# Computed mutation rounds for a nanobody against the phosphocarrier protein NPr

The surface covered by the binder is a mostly greasy helical face of the target. Met21, Ile22, Leu26, Val28, Met52 and Phe53 supply the nonpolar area, Ser25 and Arg29 add polar and positively charged points, and Asn17 and His20 contribute from loops at one edge. The target is the phosphocarrier protein NPr from Planctomyces sp. SH-PL14, possibly a single domain of it. The binder is a nanobody, a single antibody domain that binds mainly through three loops, CDR1 to CDR3.

Target sequence: MSETMTLNRTVTVVNENGLHMIPCSLMVRLIKDFQGDVRLSNGQHEADCKSMFDLLQLAAAPGTTLSLTVTGEQAEIMAEQISRFFENGFKLES

Starting nanobody sequence: QVQLVESGGGLVQAGGSLRLSCVVSGSVFSLNVTGWYRQAPGKQRELVAAIDSVDTTYYVDSVKGRFTISKDNAKKTVYLQMNSLKPEDTADYFCNLEQEGDGVSTVWGQGTQVTVSS

Predicted starting complex, target first:
Amino acid sequence: MSETMTLNRTVTVVNENGLHMIPCSLMVRLIKDFQGDVRLSNGQHEADCKSMFDLLQLAAAPGTTLSLTVTGEQAEIMAEQISRFFENGFKLES
Amino acid sequence: QVQLVESGGGLVQAGGSLRLSCVVSGSVFSLNVTGWYRQAPGKQRELVAAIDSVDTTYYVDSVKGRFTISKDNAKKTVYLQMNSLKPEDTADYFCNLEQEGDGVSTVWGQGTQVTVSS
């Protein structure tokens, strides 16, 4: 069963230090095996979430709301995992 | 207190190689990322490569295939192997450690100069 979907969600930076190097590295690890596309936008710039460098350039401070776009197979599962990652202050659940 | 000391910079001809070392002293939390940054005269400091606590590596596109970041946990040292060096790689190279324990902390080394002559 192979269906490509595009999902859009809003996520918010809730941790004290924003989207610094550690959360960016964790994001890349979270999505590294996902075969689809994952994008975050602050309204002016769009980041490829498989690129730590793109994510850092968003410079997302605490309280920042970002648009998450996930395209691919199992996009709903991936979008949920990313949403929880943001909600948990950039902590990966085991 | 964590301290970082870089070494291994120098003058090299284009096409040559250098290996930078970043020795980490002090206790480091398991959640960390070490990065190599560079700063050319008159430019802002930029991240070049990073390695996290589970050895995932990250590179800026301009150095992919030429630079390799690695670490030796026994020696508490992070390396940047720089091959096929170009004059545009000329910069002051800095090691950086970001870690999270009770809070987030960031430490910088003093830098080591790399000069690539044409």

Residues are numbered sequentially along each chain, not by an antibody scheme. All structures and all verdicts on binding were computed; nothing was measured.

In the starting model, CDR1 residues Leu31 and Val33 packed on the target's Met21, Ile22 and Leu26. In CDR2, Ala50 and Tyr58 reached Met52, Tyr58 also covered Ser25 and Val28, and Asp52 and Val54 met Arg29. In CDR3, Glu98 engaged His20, Met21 and Ile22, while Val104 packed on Asn17 and His20. Framework residues Leu47 and Val60 packed on Phe53. Each round mutated the best design so far, called the template.

**Round 1.** Versus the template, S53N with Y58L was predicted to bind worse. Both residues lie in CDR2. Ser53 had no steady contact with the target, but the Tyr58 side chain hydrogen-bonded to the backbone of target Ser25 and packed on Ser25, Val28 and Met52. The variant could not be placed reliably. Leucine cannot form a side-chain hydrogen bond, which may explain part of the loss. The template was unchanged.

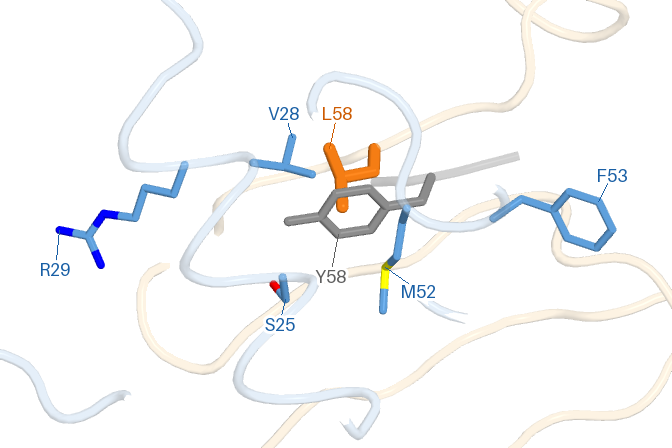
Close-up of Y58L with target residues Ser25, Val28, Arg29, Met52 and Phe53; the old side chain is gray, the new one orange and the target blue. Here and below, any dashes link polar atoms that lie close in one sampled model; the text follows the consensus of the predictions, so the two can differ.

**Round 2.** Swapping in T56W (CDR2) and E100V (CDR3) was predicted to leave the nanobody an equally good binder. Thr56 had only grazed target Arg29; Trp56 packed on Val28, Arg29 and Lys32. Glu100 had brushed His20 and Ile22; Val100 packed on Ile22 and Leu92. The contacts do not explain why this added packing brought no predicted gain. The mutations were not carried forward.

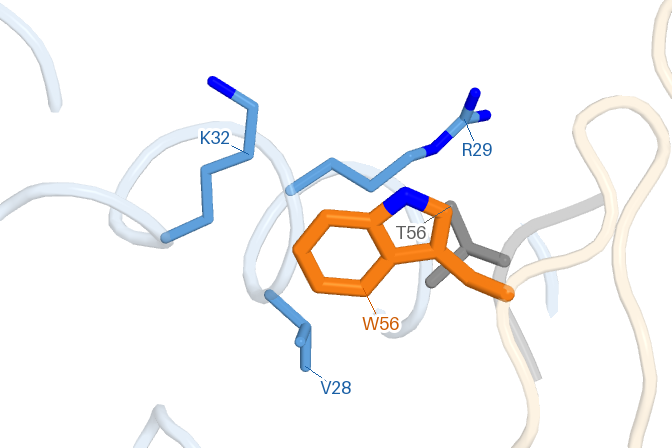
Close-up of T56W with target residues Val28, Arg29 and Lys32.

**Round 3.** For N32D (CDR1) and V54I (CDR2), the computed effect was unfavorable for binding. Asn32 had lightly touched target Ile22, and Val54 had packed on Arg29. Neither new side chain could be located with confidence. Both changes are chemically modest, and the contacts do not show which one was at fault. The template stayed as it was.

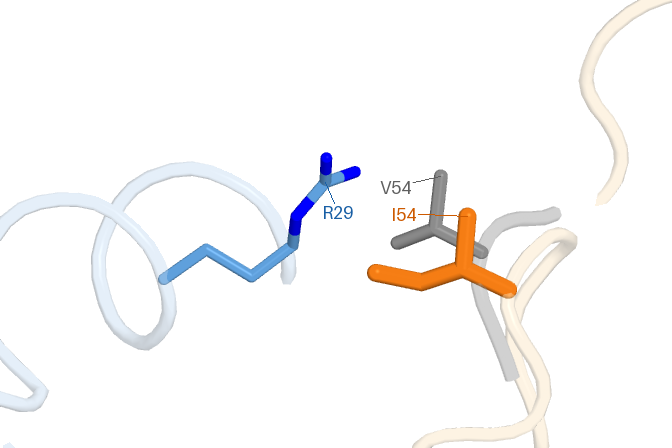
Close-up of V54I with target residue Arg29.

**Round 4.** The variant with Y59K (CDR2) and E98R (CDR3) was expected to show far weaker binding than the template. Tyr59 had merely skimmed target Phe53. Glu98 had done much more: its side chain hydrogen-bonded to His20 and to the backbone of Met21 and Ile22, and it packed on all three residues. No trustworthy arrangement emerged for the variant. Replacing a negative side chain with a longer, positive one probably disrupted that network. Neither mutation was kept.

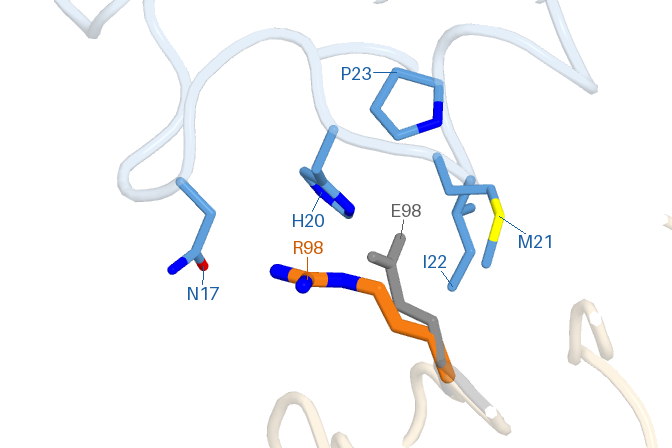
Close-up of E98R, laid onto the earlier design's pose, with target residues Asn17, His20, Met21, Ile22 and Pro23.

**Round 5.** It was Y59D with E98H whose consequences were computed here, and binding was predicted to worsen. Asp59 still just touched target Phe53. His98 kept its packing on Met21 and Ile22 but lost the contact with His20 and every hydrogen bond made by Glu98. Elsewhere, the binder's Ala50 lost its packing on Met52. The missing hydrogen bonds are a likely contributor, though the pair was not separated. The template was retained.

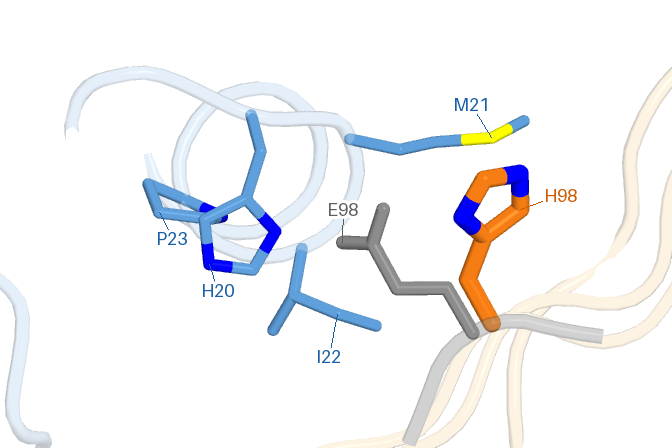
Close-up of E98H with target residues His20, Met21, Ile22 and Pro23.

**Round 6.** Versus the template, N96E in CDR3 was predicted to bind equally well. Asn96 made only slight contact with target Met21, and so did Glu96. A position with so little contact probably has little influence, even when its charge changes. The mutation was not carried forward.

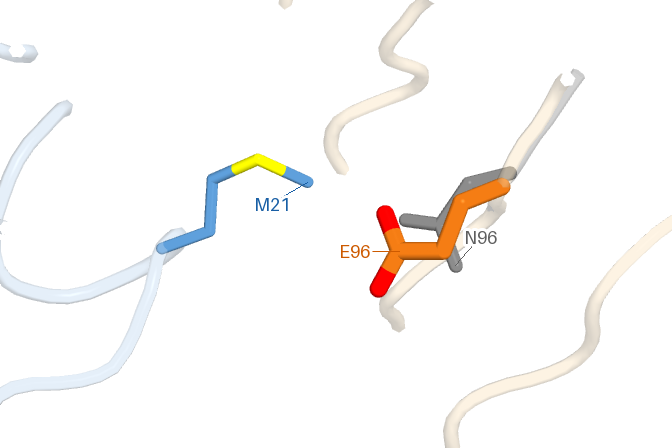
Close-up of N96E with target residue Met21.

**Round 7.** Swapping in L31F (CDR1) and Y58S (CDR2) was predicted to leave the nanobody a weaker binder. Leu31 had packed on target Ile22 and Leu26, and Tyr58 had held Ser25, Val28 and Met52. The variant's interface could not be modelled reliably. Serine is polar but small, so it probably could not replace the area covered by tyrosine; the part played by Phe31 remains unknown. The template did not change.

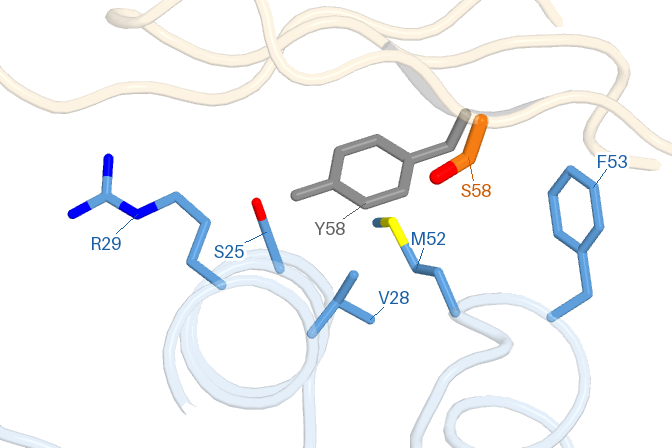
Close-up of Y58S with target residues Ser25, Val28, Arg29, Met52 and Phe53.

**Round 8.** For Y58H, made alone in CDR2, the computed effect was favorable for binding. Tyr58 had hydrogen-bonded to the backbone of target Ser25. His58 instead hydrogen-bonded to the Ser25 side chain and still packed on Val28 and Met52. The binder's Asp52 also gained a hydrogen bond to Ser25. Histidine probably suits this spot because its ring offers both polarity and a flat packing surface. Y58H was carried forward into the new template.

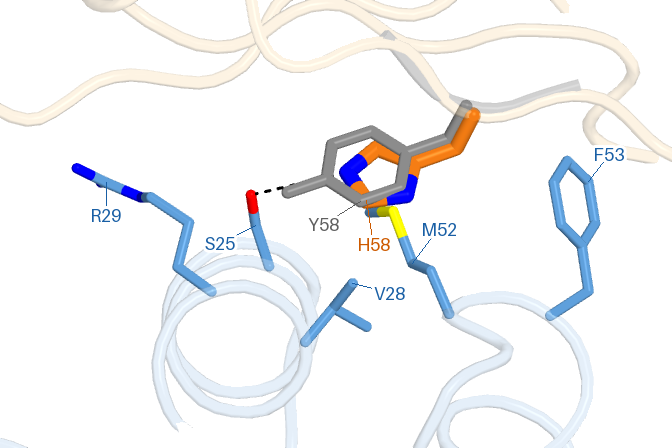
Close-up of Y58H with target residues Ser25, Val28, Arg29, Met52 and Phe53.

**Round 9.** The variant with V33Y (CDR1) and Y59W (CDR2) was expected to show far weaker binding than the template. Val33 had packed on target Met21 and Ile22, while Tyr59 had only brushed Phe53. Neither replacement could be placed dependably. Tyrosine is much larger than valine and may not have fitted at position 33. Both mutations were dropped.

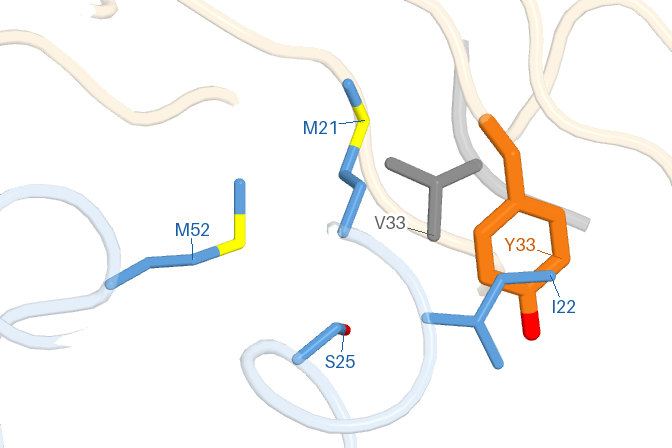
Close-up of V33Y with target residues Met21, Ile22, Ser25 and Met52.

**Round 10.** It was T56W with E98Y whose consequences were computed next, and binding was predicted to worsen greatly. Thr56 contributed little beyond a light touch on target Arg29, whereas Glu98 supplied the hydrogen bonds to His20, Met21 and Ile22. The model gave no dependable placement for either new residue. Trp56 had been neutral alongside E100V, so the loss of glutamate's charge is the likelier cause here. The template held.

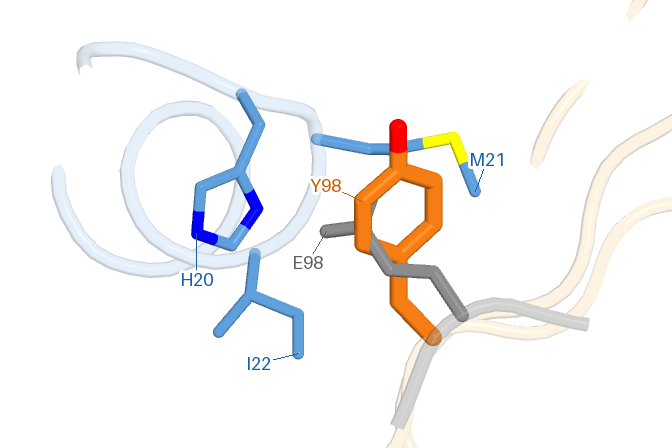
Close-up of E98Y with target residues His20, Met21 and Ile22.

**Round 11.** Versus the template, L31A (CDR1) with E100F (CDR3) was predicted to bind far worse. Leu31 had packed on target Ile22 and Leu26, and Glu100 had lightly touched His20 and Ile22. The variant's pose was too uncertain to read. Alanine is too small to cover what leucine covered, which may account for some of the loss. Neither mutation was adopted.

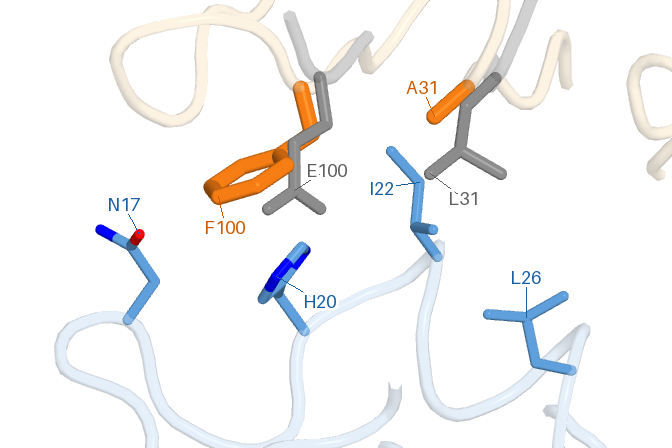
Close-up of L31A and E100F with target residues Asn17, His20, Ile22 and Leu26.

**Round 12.** Swapping in V54F and T56L, both in CDR2, was predicted to leave the nanobody a far stronger binder. Val54 had packed on target Arg29 alone; Phe54 reached Leu26 as well. Thr56 had barely met Arg29, but Leu56 packed on both Val28 and Arg29. The binder's Asp52 also gained packing on Ser25. The larger nonpolar side chains probably covered more of the greasy surface, though the two contributions were not separated. Both joined the template.

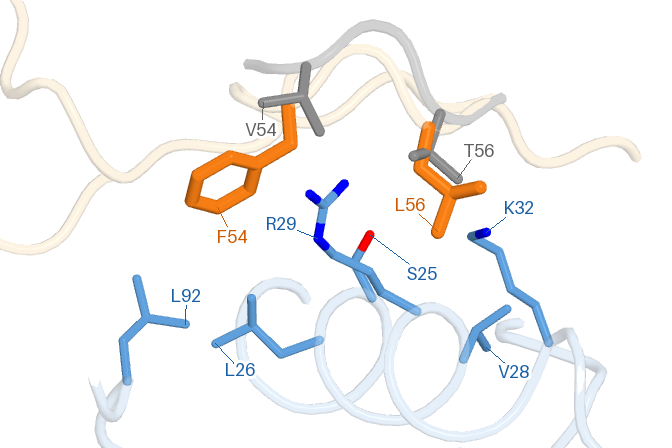
Close-up of V54F and T56L with target residues Ser25, Leu26, Val28, Arg29, Lys32 and Leu92.

**Round 13.** For L56I and H58Y, again both in CDR2, the computed effect was strongly unfavorable for binding. Ile56 kept target Val28 but lost Arg29. Tyr58, the original residue restored, packed on Val28, Met52 and Phe53 but no longer touched Ser25 or hydrogen-bonded to it. The binder's Ala50 also lost Met52. The missing polar link to Ser25 probably mattered, but the shares of the two mutations are unknown. The template was kept.

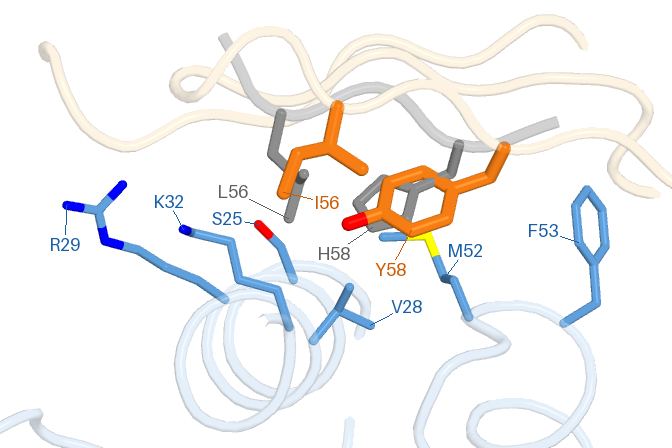
Close-up of H58Y and L56I with target residues Ser25, Val28, Arg29, Lys32, Met52 and Phe53.

**Round 14.** The variant with the single CDR2 mutation A50V was expected to show far weaker binding than the template. Val50 packed on target Met52 just as Ala50 had, and the changes appeared around it. Asp52 lost its packing on Ser25, Phe54 lost Leu26, and His58 lost its hydrogen bond to Ser25 while gaining Phe53. The bulkier valine may have pushed its neighbors out of place. Ala50 stayed.

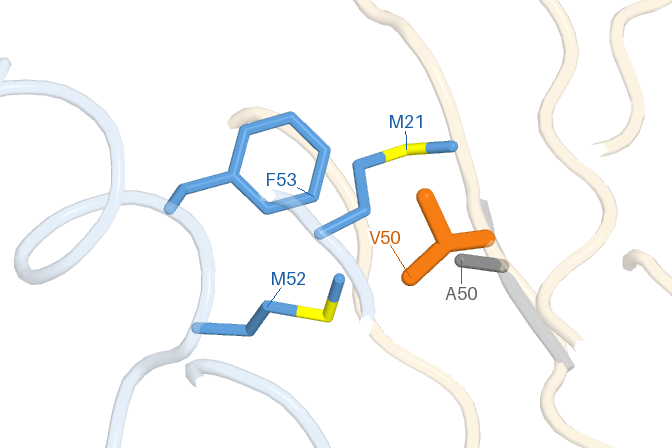
Close-up of A50V with target residues Met21, Met52 and Phe53.

**Round 15.** It was V33I (CDR1) with Y59M (CDR2) whose consequences were computed here, and binding was predicted to improve. Val33 had packed on target Met21 and Ile22; Ile33 kept both and added Met52. Met59, like Tyr59, barely met Phe53, while His58 gained packing on that residue. Isoleucine's extra size probably helped fill the nonpolar contact, although Met59 cannot be excluded as a contributor. Both mutations entered the template.

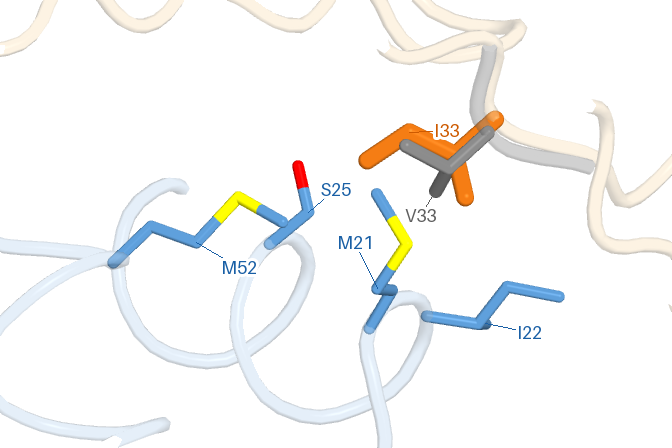
Close-up of V33I with target residues Met21, Ile22, Ser25 and Met52.

**Round 16.** Versus the template, I33L (CDR1) with E100P (CDR3) was predicted to bind far worse. Leu33 packed only on target Met21, giving up Ile22 and Met52, and Pro100 kept just a faint contact with Ile22. Asp52 gained a salt bridge with Arg29 but lost its packing on Ser25, and Phe54 lost Leu26. Leucine's different shape probably fitted this pocket less well, though proline may also have contributed. The template remained.

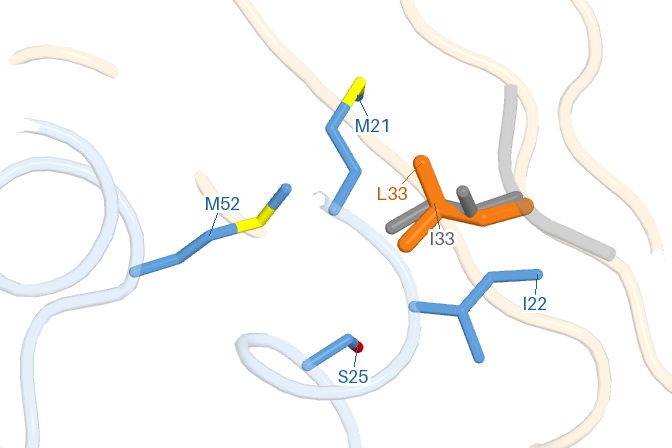
Close-up of I33L with target residues Met21, Ile22, Ser25 and Met52.

**Round 17.** Swapping in L56W (CDR2) and N96G (CDR3) was predicted to leave the nanobody a far weaker binder. Leu56 had packed on target Val28 and Arg29; Trp56 packed on Lys32 instead. Gly96 lost the slight touch on Met21. Ile33 and Ala50 both lost Met52, and Asp52 lost its packing on Ser25. Tryptophan was probably too bulky to sit where leucine had. Neither mutation was kept.

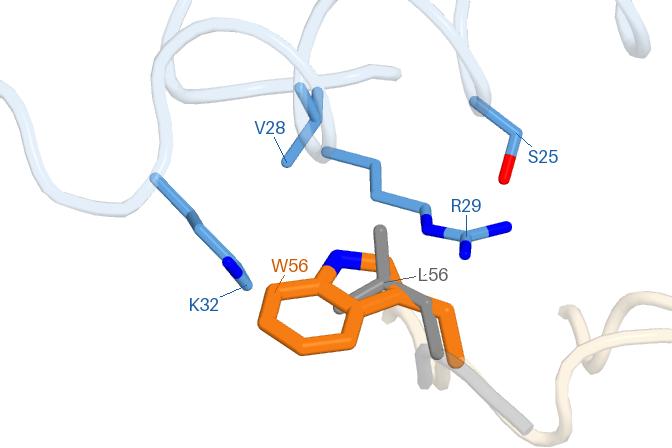
Close-up of L56W with target residues Ser25, Val28, Arg29 and Lys32.

**Round 18.** For D52L (CDR2) and Q99M (CDR3), the computed effect was strongly unfavorable for binding. Asp52 had hydrogen-bonded to target Ser25 and packed on it, whereas Gln99 had only grazed Ile22. The variant could not be positioned with any certainty. Leucine cannot replace aspartate's hydrogen bond, a probable reason for much of the loss. The template was unchanged.

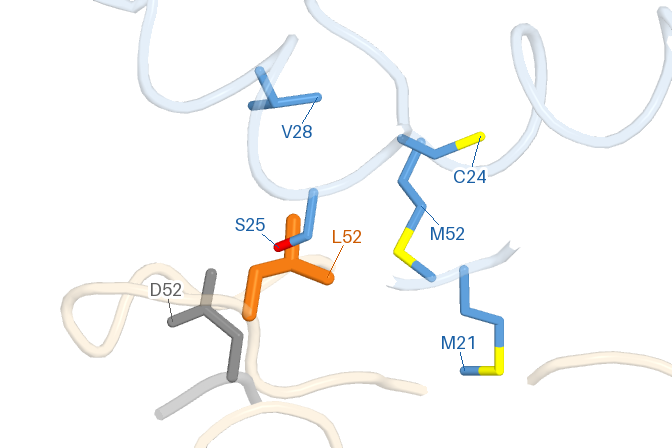
Close-up of D52L, laid onto the earlier design's pose, with target residues Met21, Cys24, Ser25, Val28 and Met52.

**Round 19.** The variant with G35L, a single CDR1 mutation, was expected to show weaker binding than the template. Gly35 had only touched target Met21; Leu35 packed on it, but the binder's framework residue Tyr37 lost its own packing there. The new bulk may simply have displaced Tyr37. Gly35 was retained.

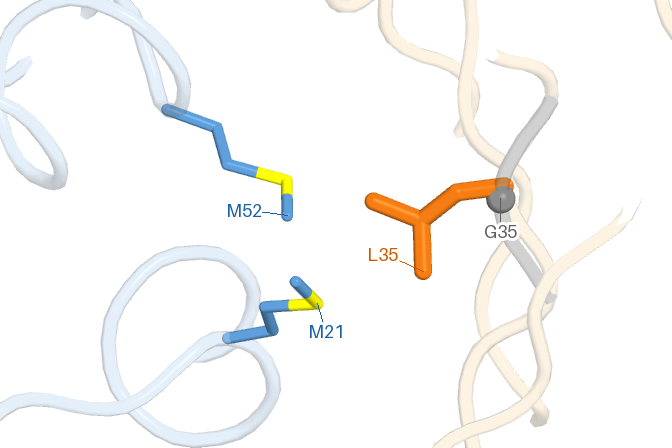
Close-up of G35L with target residues Met21 and Met52.

The best design overall was therefore the template set in round 15. It carries V33I, V54F, T56L, Y58H and Y59M, and is predicted to bind far better than the starting nanobody.

Final nanobody sequence: QVQLVESGGGLVQAGGSLRLSCVVSGSVFSLNITGWYRQAPGKQRELVAAIDSFDLTHMVDSVKGRFTISKDNAKKTVYLQMNSLKPEDTADYFCNLEQEGDGVSTVWGQGTQVTVSS

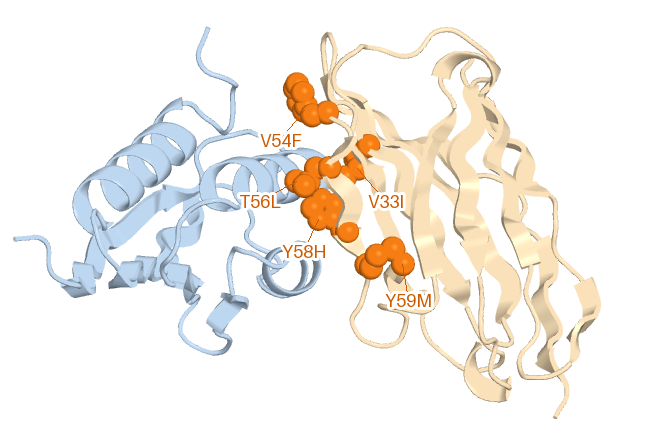
The whole final complex, with the target pale blue, the binder pale orange and the side chains that differ from the start shown as orange spheres.

**What this target wants from a binder.** The predictions favor a nonpolar CDR2 surface with polar groups placed at Ser25. Position 58 has the clearest evidence: histidine, tested alone, improved on tyrosine, while leucine and serine lost in pairs. Aspartate at 52 also serves Ser25, and its one replacement, leucine, lost heavily alongside Q99M. Phenylalanine at 54 and leucine at 56 suit the area around Leu26, Val28 and Arg29, but they were tested only together. At 56, tryptophan ranged from neutral to harmful depending on its partners and the template.

Position 33 appears to want a mid-sized nonpolar side chain that reaches Met21, Ile22 and Met52. Isoleucine was favored there, while tyrosine and leucine were not, though every test was paired. Leu31 is best kept nonpolar and unchanged on present evidence. Glutamate at 98 should also stay: arginine, histidine and tyrosine all lost, each with a partner mutation, and the glutamate binds His20 and the backbone of Met21 and Ile22.

Small residues matter too. Ala50 and Gly35 were each tested alone, and added bulk was unfavorable at both even though contact with the target was kept or increased. Position 96, at the fringe, tolerated a change to glutamate. The general caution is to avoid judging a mutation by its own new contacts alone, because several predicted losses came with contacts lost by neighboring residues.